The target is the fascin domain-containing protein of Crucibulum laeve.

Target sequence: MSPPTGIVNITFPLATNSYVYVETFVEGEELTIVNLQPTPFNPTPPQVSQGHIKWKLQFVNGDYTLHSYDGHPVVFSAGANTKLGVKGGRATAFEIEEYGSAESGSYVFKISGTQLALRATNEMSGPRIGARVFSDSDNKMIWTVGMAE

Starting binder sequence: QTEEEKAEELKEIFKVYLEEAKPTYKSEEEIRNQVKLQAAIQFNNEPPSEEMMEELFQAFLAMYEASQ

Predicted starting complex, target first:
């Protein structure tokens, strides 16, 4: 089953439904940090708008793309952590595939044209999301996608 | 790597994380959830023992309280 398109939340189901989260969100500024925030989600500090955990998931020309709520493209490179690019820039294209049963709502985000998929990572500055060689036995490559309006 | 080696690496990550991100927590539940997230990423598909999870929580809590 394809994931929902539109405004979504993306969560890391392995631990406490942690949200894929933009670390700095000020409307109109370039955003560089995407991380994971555990639940219960508590906006301290600063006060966190729902925009920090809302993503625009679109299907365009046979691939999926992600943008932040204010329109910054999500960009990945091999071995690097997730970044946001400038508005109007090119977003990374994904092939999003179901993981396990269709009713689970779980997906793998494969980067189109590569052997890489999104994986949760522990960086010294905290949890991040990086691109790593896909493995169907790596449970840190599993994500859930749900509508968030 | 052994469970103990992964735990020691994670404790180093905790130290840097608390210094750089300077999080604030309103409850023990929030702290436990942070530790659960980072442990889930650090360990293989087999979760750490309950004893190890408590050790990691106590280490994080001690570092957090010292940073206040």
């Amino acid at each position: 089953m394809s994931p929902p398109t539109g405004i979504v939340n993306i969560t890391f189901p392995l631990a406490t439904n942690s949200y894929v989260y933009v670390e700095t969100f000020v409307e109109g500024e370039e955003l560089t940090i995407v991380n994971l925030q555990p639940t219960p989600f508590n906006p301290t500090p600063p006060q966190v708008s729902q925009g920090h955990i809302k993503w625009k998931l679109q299907f365009v020309n046979g691939d999926y793309t992600l943008h932040s709520y204010d329109g910054h493209p999500v960009v990945f490179s091999a071995g690097a952590n997730t970044k946001l690019g400038v508005k109007g820039g090119r977003a990374t294209a994904f092939e999003i595939e179901e993981y396990g049963s269709a009713e689970s709502g779980s997906y793998v985000f494969k980067i189109s044209g590569t052997q890489l998929a999104l994986r949760a990572t522990n960086e010294m500055s905290g949890p991040r999301i990086g691109a790593r060689v896909f493995s169907d036995s790596d449970n840190k490559m599993i994500w859930t996608v749900g509508m968030a309006e | 790597q052994t469970e103990e080696e992964k735990a020691e690496e994670l404790k180093e990550i905790f130290k840097v994380y608390l210094e750089e991100a300077k999080p604030t927590y309103k409850s023990e539940e929030e702290i436990r959830n942070q530790v659960k997230l980072q442990a889930a990423i650090q360990f293989n598909n087999e979760p750490p023992s309950e004893e190890m999870m408590e050790e990691l929580f106590q280490a994080f809590l001690a570092m957090y309280e010292a940073s206040q």

All structures and effects on binding described here are computed, not measured.

## Variant 1

The binder's Gln38 packs against target Pro127 and hydrogen-bonds through its backbone to Asn122. Would Q38E be a gain or a loss for predicted binding, with the starting design as the reference?

Prediction: A large loss. Glutamate keeps both contacts, though binder Ile13 and Glu29 lose their original partners. A negative charge may be costly beside the nonpolar proline ring.

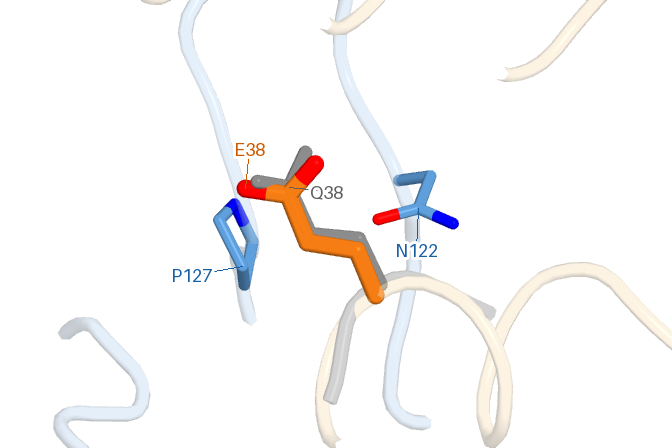
Q38E beside target Asn122 and Pro127, with the old side chain gray, the new one orange and target residues blue. Each close-up shows one of several predicted models, with close polar atoms joined by dashes; only those that persist from model to model count as bonds in the text.

## Variant 2

The binder's Glu29 rests on target Pro40, and Gln38 on Pro127. Is the binder predicted to bind better with E29S+Q38E?

Prediction: No, worse. Ser29 has no steady partner, while Glu38 retains glutamine's contacts. The loss is smaller than with Q38E alone, perhaps because removing one negative charge offsets adding another.

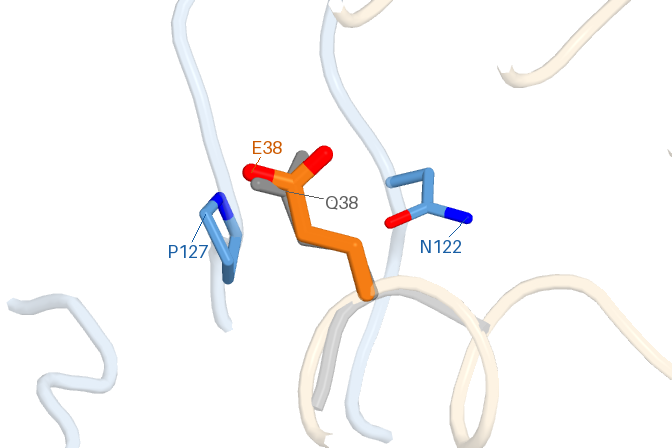
Q38E with target Asn122 and Pro127.

## Variant 3

The binder's Ala40 sits against target Leu14. Would one anticipate the A40L variant to bind less well than the reference?

Prediction: Yes, much weaker binding is anticipated. Leucine meets target Ala15 instead and gains a backbone hydrogen bond to Lys140, while binder Asn33 loses target Thr39. The larger side chain probably disturbs how the helix sits.

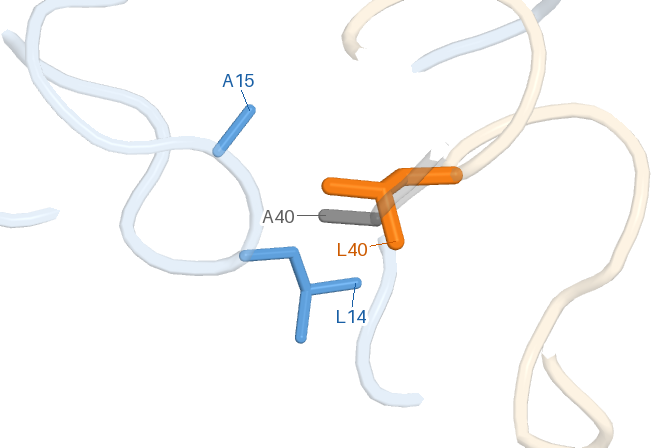
A40L with target Leu14 and Ala15.

## Variant 4

The binder's Ile41 nestles among target Phe12, Ala120, Thr121 and Asn122, near where Gln38 meets Pro127. Would Q38A+I41V help or hurt predicted binding?

Prediction: It would hurt greatly. Valine keeps the same neighbors, but Ala38 loses target Pro127 and the binder shifts. Two smaller side chains probably fill the site poorly, though their effects cannot be separated.

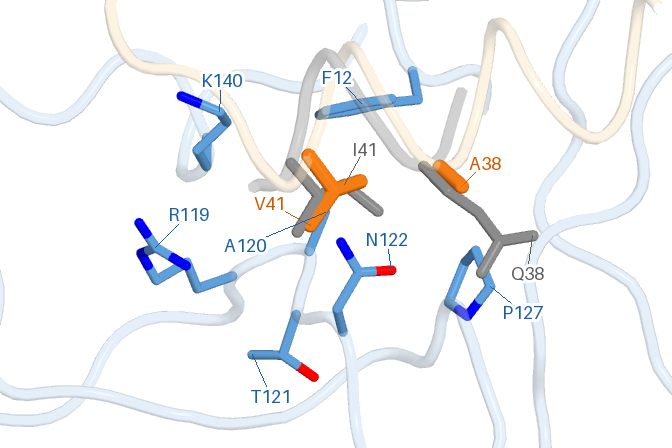
Q38A+I41V amid target Phe12, Ala120, Thr121, Asn122 and Pro127.

## Variant 5

The binder's Asn33 touches target Thr16 and Thr39, hydrogen-bonding to the latter's backbone. Does N33T improve predicted binding?

Prediction: No, it worsens it. Threonine bonds to target Asn35 instead, and binder Glu29 and Gln34 lose target Pro40 and Pro38. The new bond apparently does not repay the lost hold on that loop.

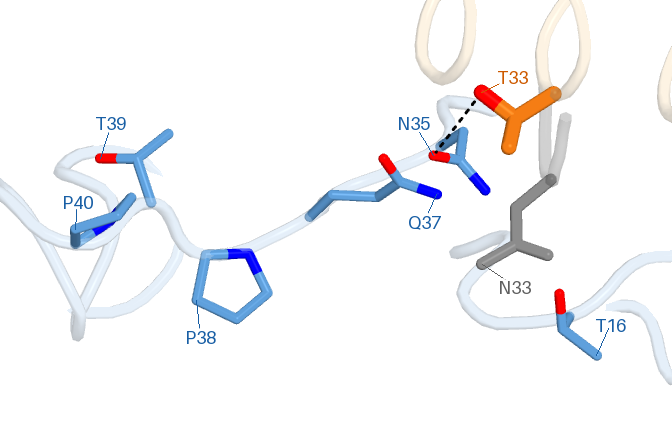
N33T near target Thr16, Asn35 and Thr39.

## Variant 6

The binder's Glu30 hydrogen-bonds to target Asn42, and Ile41 occupies the pocket by Phe12. Should E30Q+I41M be expected to bind less well than the reference?

Prediction: Yes, weaker binding is expected. Gln30 switches to the backbone of target Pro40. Met41 keeps the pocket contacts and adds Pro127, but binder Gln42 loses its bond to target Asn122. Either change could be responsible.

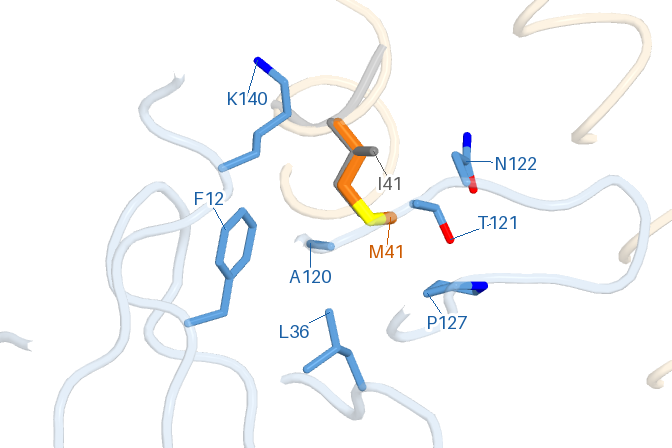
I41M amid target Phe12, Ala120, Thr121, Asn122 and Pro127.

## Variant 7

The binder's Val16, on the first helix, leans on target Met124. Would V16S be a gain or a loss for predicted binding?

Prediction: A gain. Serine still touches Met124 and adds a hydrogen bond to its backbone, while binder Glu20 reaches target Ser125. A small hydroxyl group may suit this loop's exposed backbone. This variant becomes the reference.

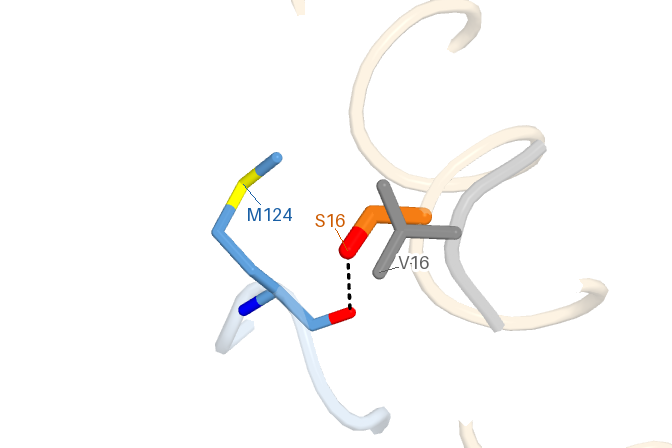
V16S against target Met124.

## Variant 8

The binder's Glu20 now lies against target Ser125, and its loop residue Asn44 grazes Lys140. Is binding predicted to be better with E20Y+N44G?

Prediction: Yes, better. Tyr20 only brushes target Met124, and Gly44 only skims Leu14 and Lys140, so these contacts do not explain the gain, and neither change can be credited alone. Both join V16S in the reference.

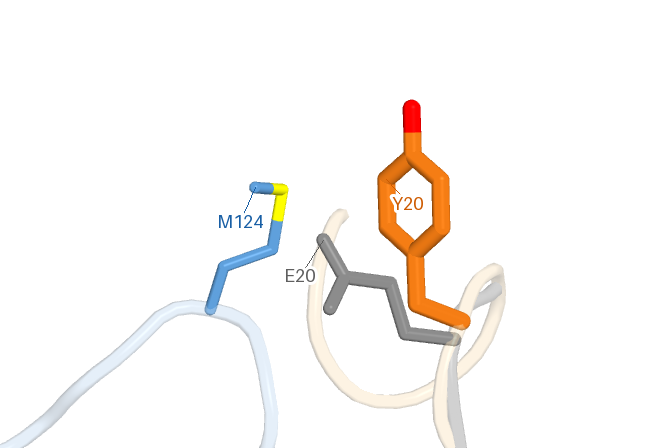
E20Y near target Met124, with the old binder laid onto the new pose.

## Variant 9

In this reference, binder Asn33 touches target Asn35, and Gln38 still meets Asn122 and Pro127. Would one anticipate weaker binding from N33D+Q38L?

Prediction: Yes, far weaker. Asp33 touches target Pro38 and hydrogen-bonds to Thr39, while Leu38 keeps glutamine's contacts. Binder Tyr17 loses its backbone-to-backbone bond with target Met124, which may contribute.

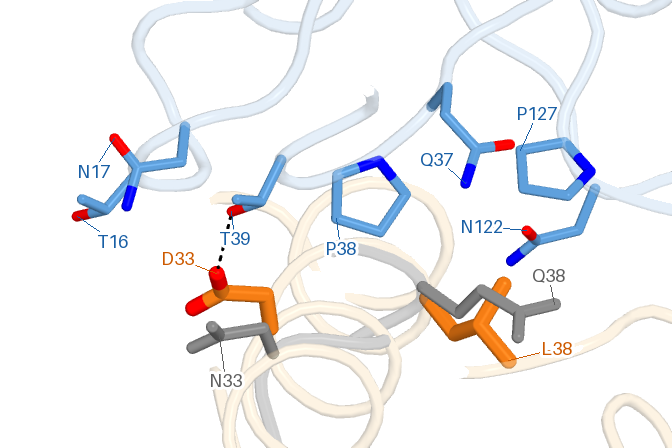
N33D+Q38L with target Pro38, Thr39, Asn122 and Pro127.

## Variant 10

The binder's Ala21 makes only glancing contact with target Ser125. Would A21G count as a predicted gain or loss?

Prediction: A loss. Glycine grazes target Met124 and Ser125, while binder Gln38 loses target Pro127 and binder Asn45 loses its bond to target Asn139. Glycine's flexibility may loosen the first helix.

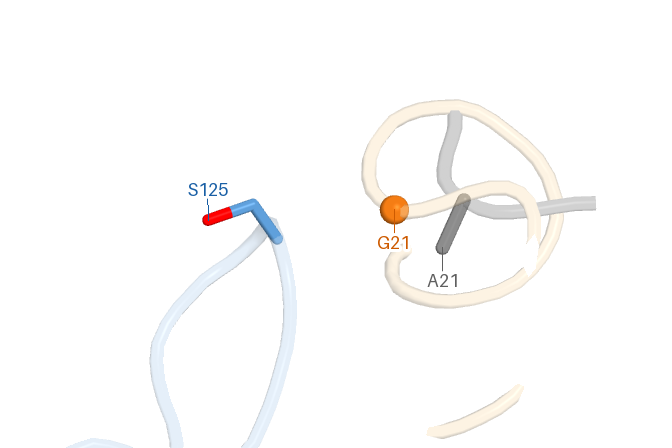
A21G near target Ser125.

## Variant 11

The binder's Gln38 and Ile41 both contact target Asn122 and Pro127, with Ile41 also reaching Phe12, Ala120 and Thr121. Is the binder expected to bind better with Q38P+I41A?

Prediction: No, far worse. No reliable bound arrangement emerges. Proline tends to break helices and alanine would leave the pocket underfilled, so either could be the cause.

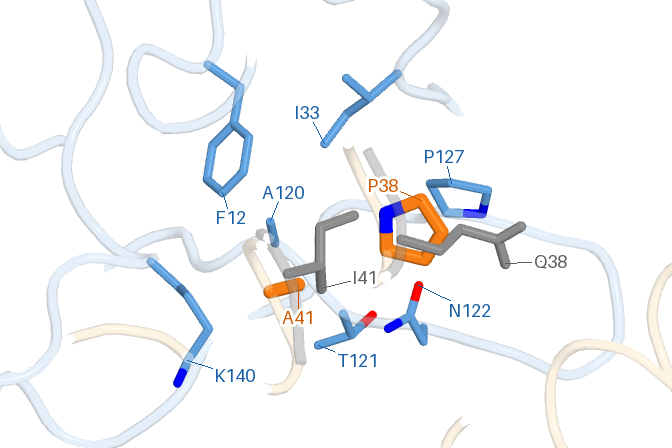
Q38P+I41A laid onto the earlier pose, near target Phe12, Asn122 and Pro127.

## Variant 12

The binder's Gln38 lies on target Pro127, its backbone bonded to Asn122. Would one anticipate Q38L alone to bind less well than the reference?

Prediction: Yes, much less well. Leucine preserves both contacts, but the backbone bond between binder Tyr17 and target Met124 disappears again. This change suffices for a large loss without N33D, possibly by unsettling the neighboring target loop.

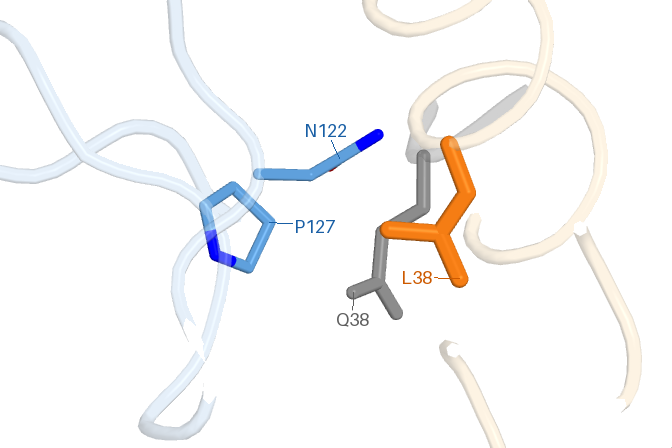
Q38L with target Asn122 and Pro127.

## Variant 13

The binder's Ser16 touches target Met124, though without its hydrogen bond in the current reference. Would S16L be a gain or a loss for predicted binding?

Prediction: Neither one. Leucine also packs on Met124, and binder Tyr20 gains target Ser125, while binder Tyr17 and Gln42 lose their hydrogen bonds. Added packing may balance those losses, so serine seems dispensable here. The reference keeps Ser16.

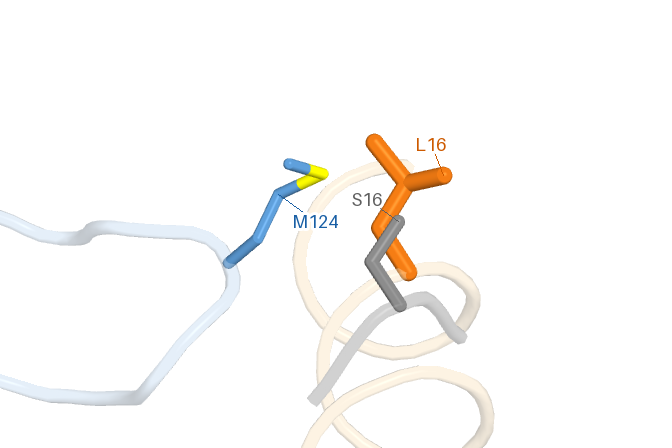
S16L against target Met124.

## Variant 14

The binder's Ile41 is surrounded by target Phe12, Ala120, Thr121, Asn122 and Pro127. Does I41S give better predicted binding?

Prediction: No, far worse. The binder finds no dependable placement on the target. Small, polar serine presumably cannot replace the nonpolar bulk that anchors the helix in this pocket.

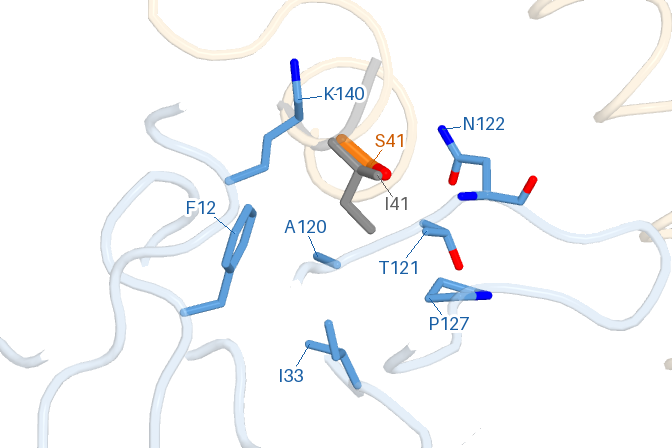
I41S laid onto the earlier pose, near target Phe12, Ala120, Thr121, Asn122 and Pro127.

## Variant 15

The binder's Ser27, in a loop, has no lasting target contact, while Gln38 meets target Asn122 and Pro127. Would one anticipate S27T+Q38L to bind less well than the reference?

Prediction: No, comparable binding is anticipated. Thr27 also stays off the target, and Leu38 keeps glutamine's contacts. Binder Tyr17 again loses its backbone bond but now reaches target Pro127, and binder Gly44 bonds to target Asn139. S27T apparently offsets Q38L indirectly, by a route that remains unclear. The reference is unchanged.

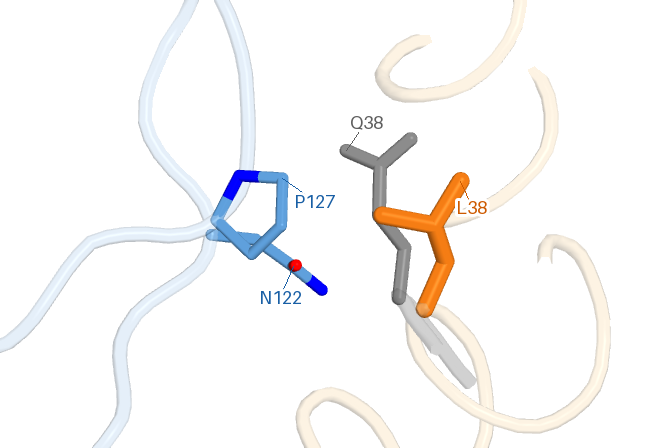
Q38L beside target Asn122 and Pro127.

## Variant 16

The binder's Tyr20 brushes target Met124, and Leu37 packs against Ala15, Ile33, Val34 and Pro127. Would Y20M+L37K be a gain or a loss for predicted binding?

Prediction: A large loss. No trustworthy complex is modelled. Burying lysine's charge in a nonpolar patch is the likelier cause, although Y20M is not tested separately.

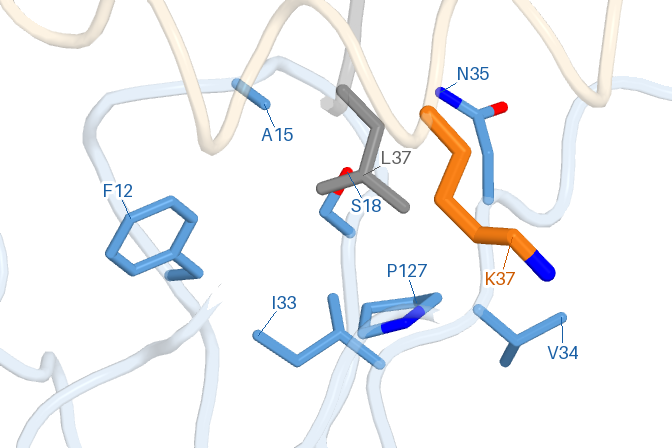
L37K near target Ala15, Ile33, Val34 and Pro127.

## What the target wants

The best design is variant 8, carrying V16S+E20Y+N44G. It is predicted to bind far better than the start, through a confidently modelled interface.

Final binder sequence: QTEEEKAEELKEIFKSYLEYAKPTYKSEEEIRNQVKLQAAIQFGNEPPSEEMMEELFQAFLAMYEASQ

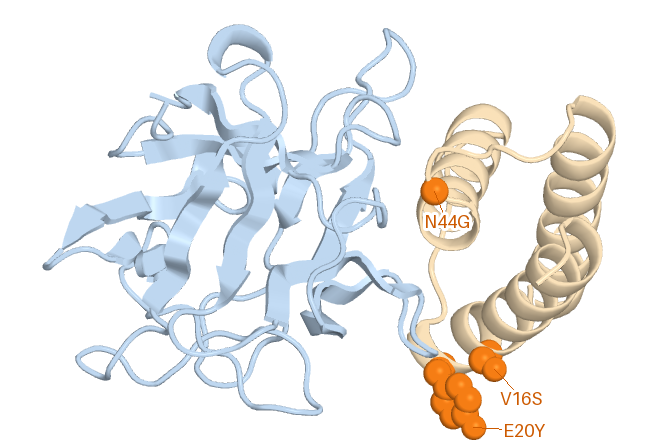
The final complex, with the target pale blue, the binder pale orange and side chains that differ from the start as orange spheres.

The predictions favor a nonpolar core on the binder's second helix: Leu37 against target Ala15, Ile33, Val34 and Pro127, Ile41 in the pocket by Phe12, and small Ala40 against Leu14. Neutral, polar Gln38 is the safest choice beside target Pro127, although leucine is tolerated alongside Thr27. Around this core, binder Gln42 and Asn45 hydrogen-bond to target Asn122 and Asn139, and binder Asn33 fares better than threonine.

On the binder's first helix, Tyr17 bonds to the backbone of target Met124, and position 16 favors serine over valine while also accepting leucine. Tyr20 and the loop's Gly44 are favored as a pair.

The predictions argue against shrinking binder position 41 or making it polar, enlarging 40, and placing glutamate at 38 or glycine at 21. Lysine at 37 and proline at 38 also look risky, though each appears only alongside another change.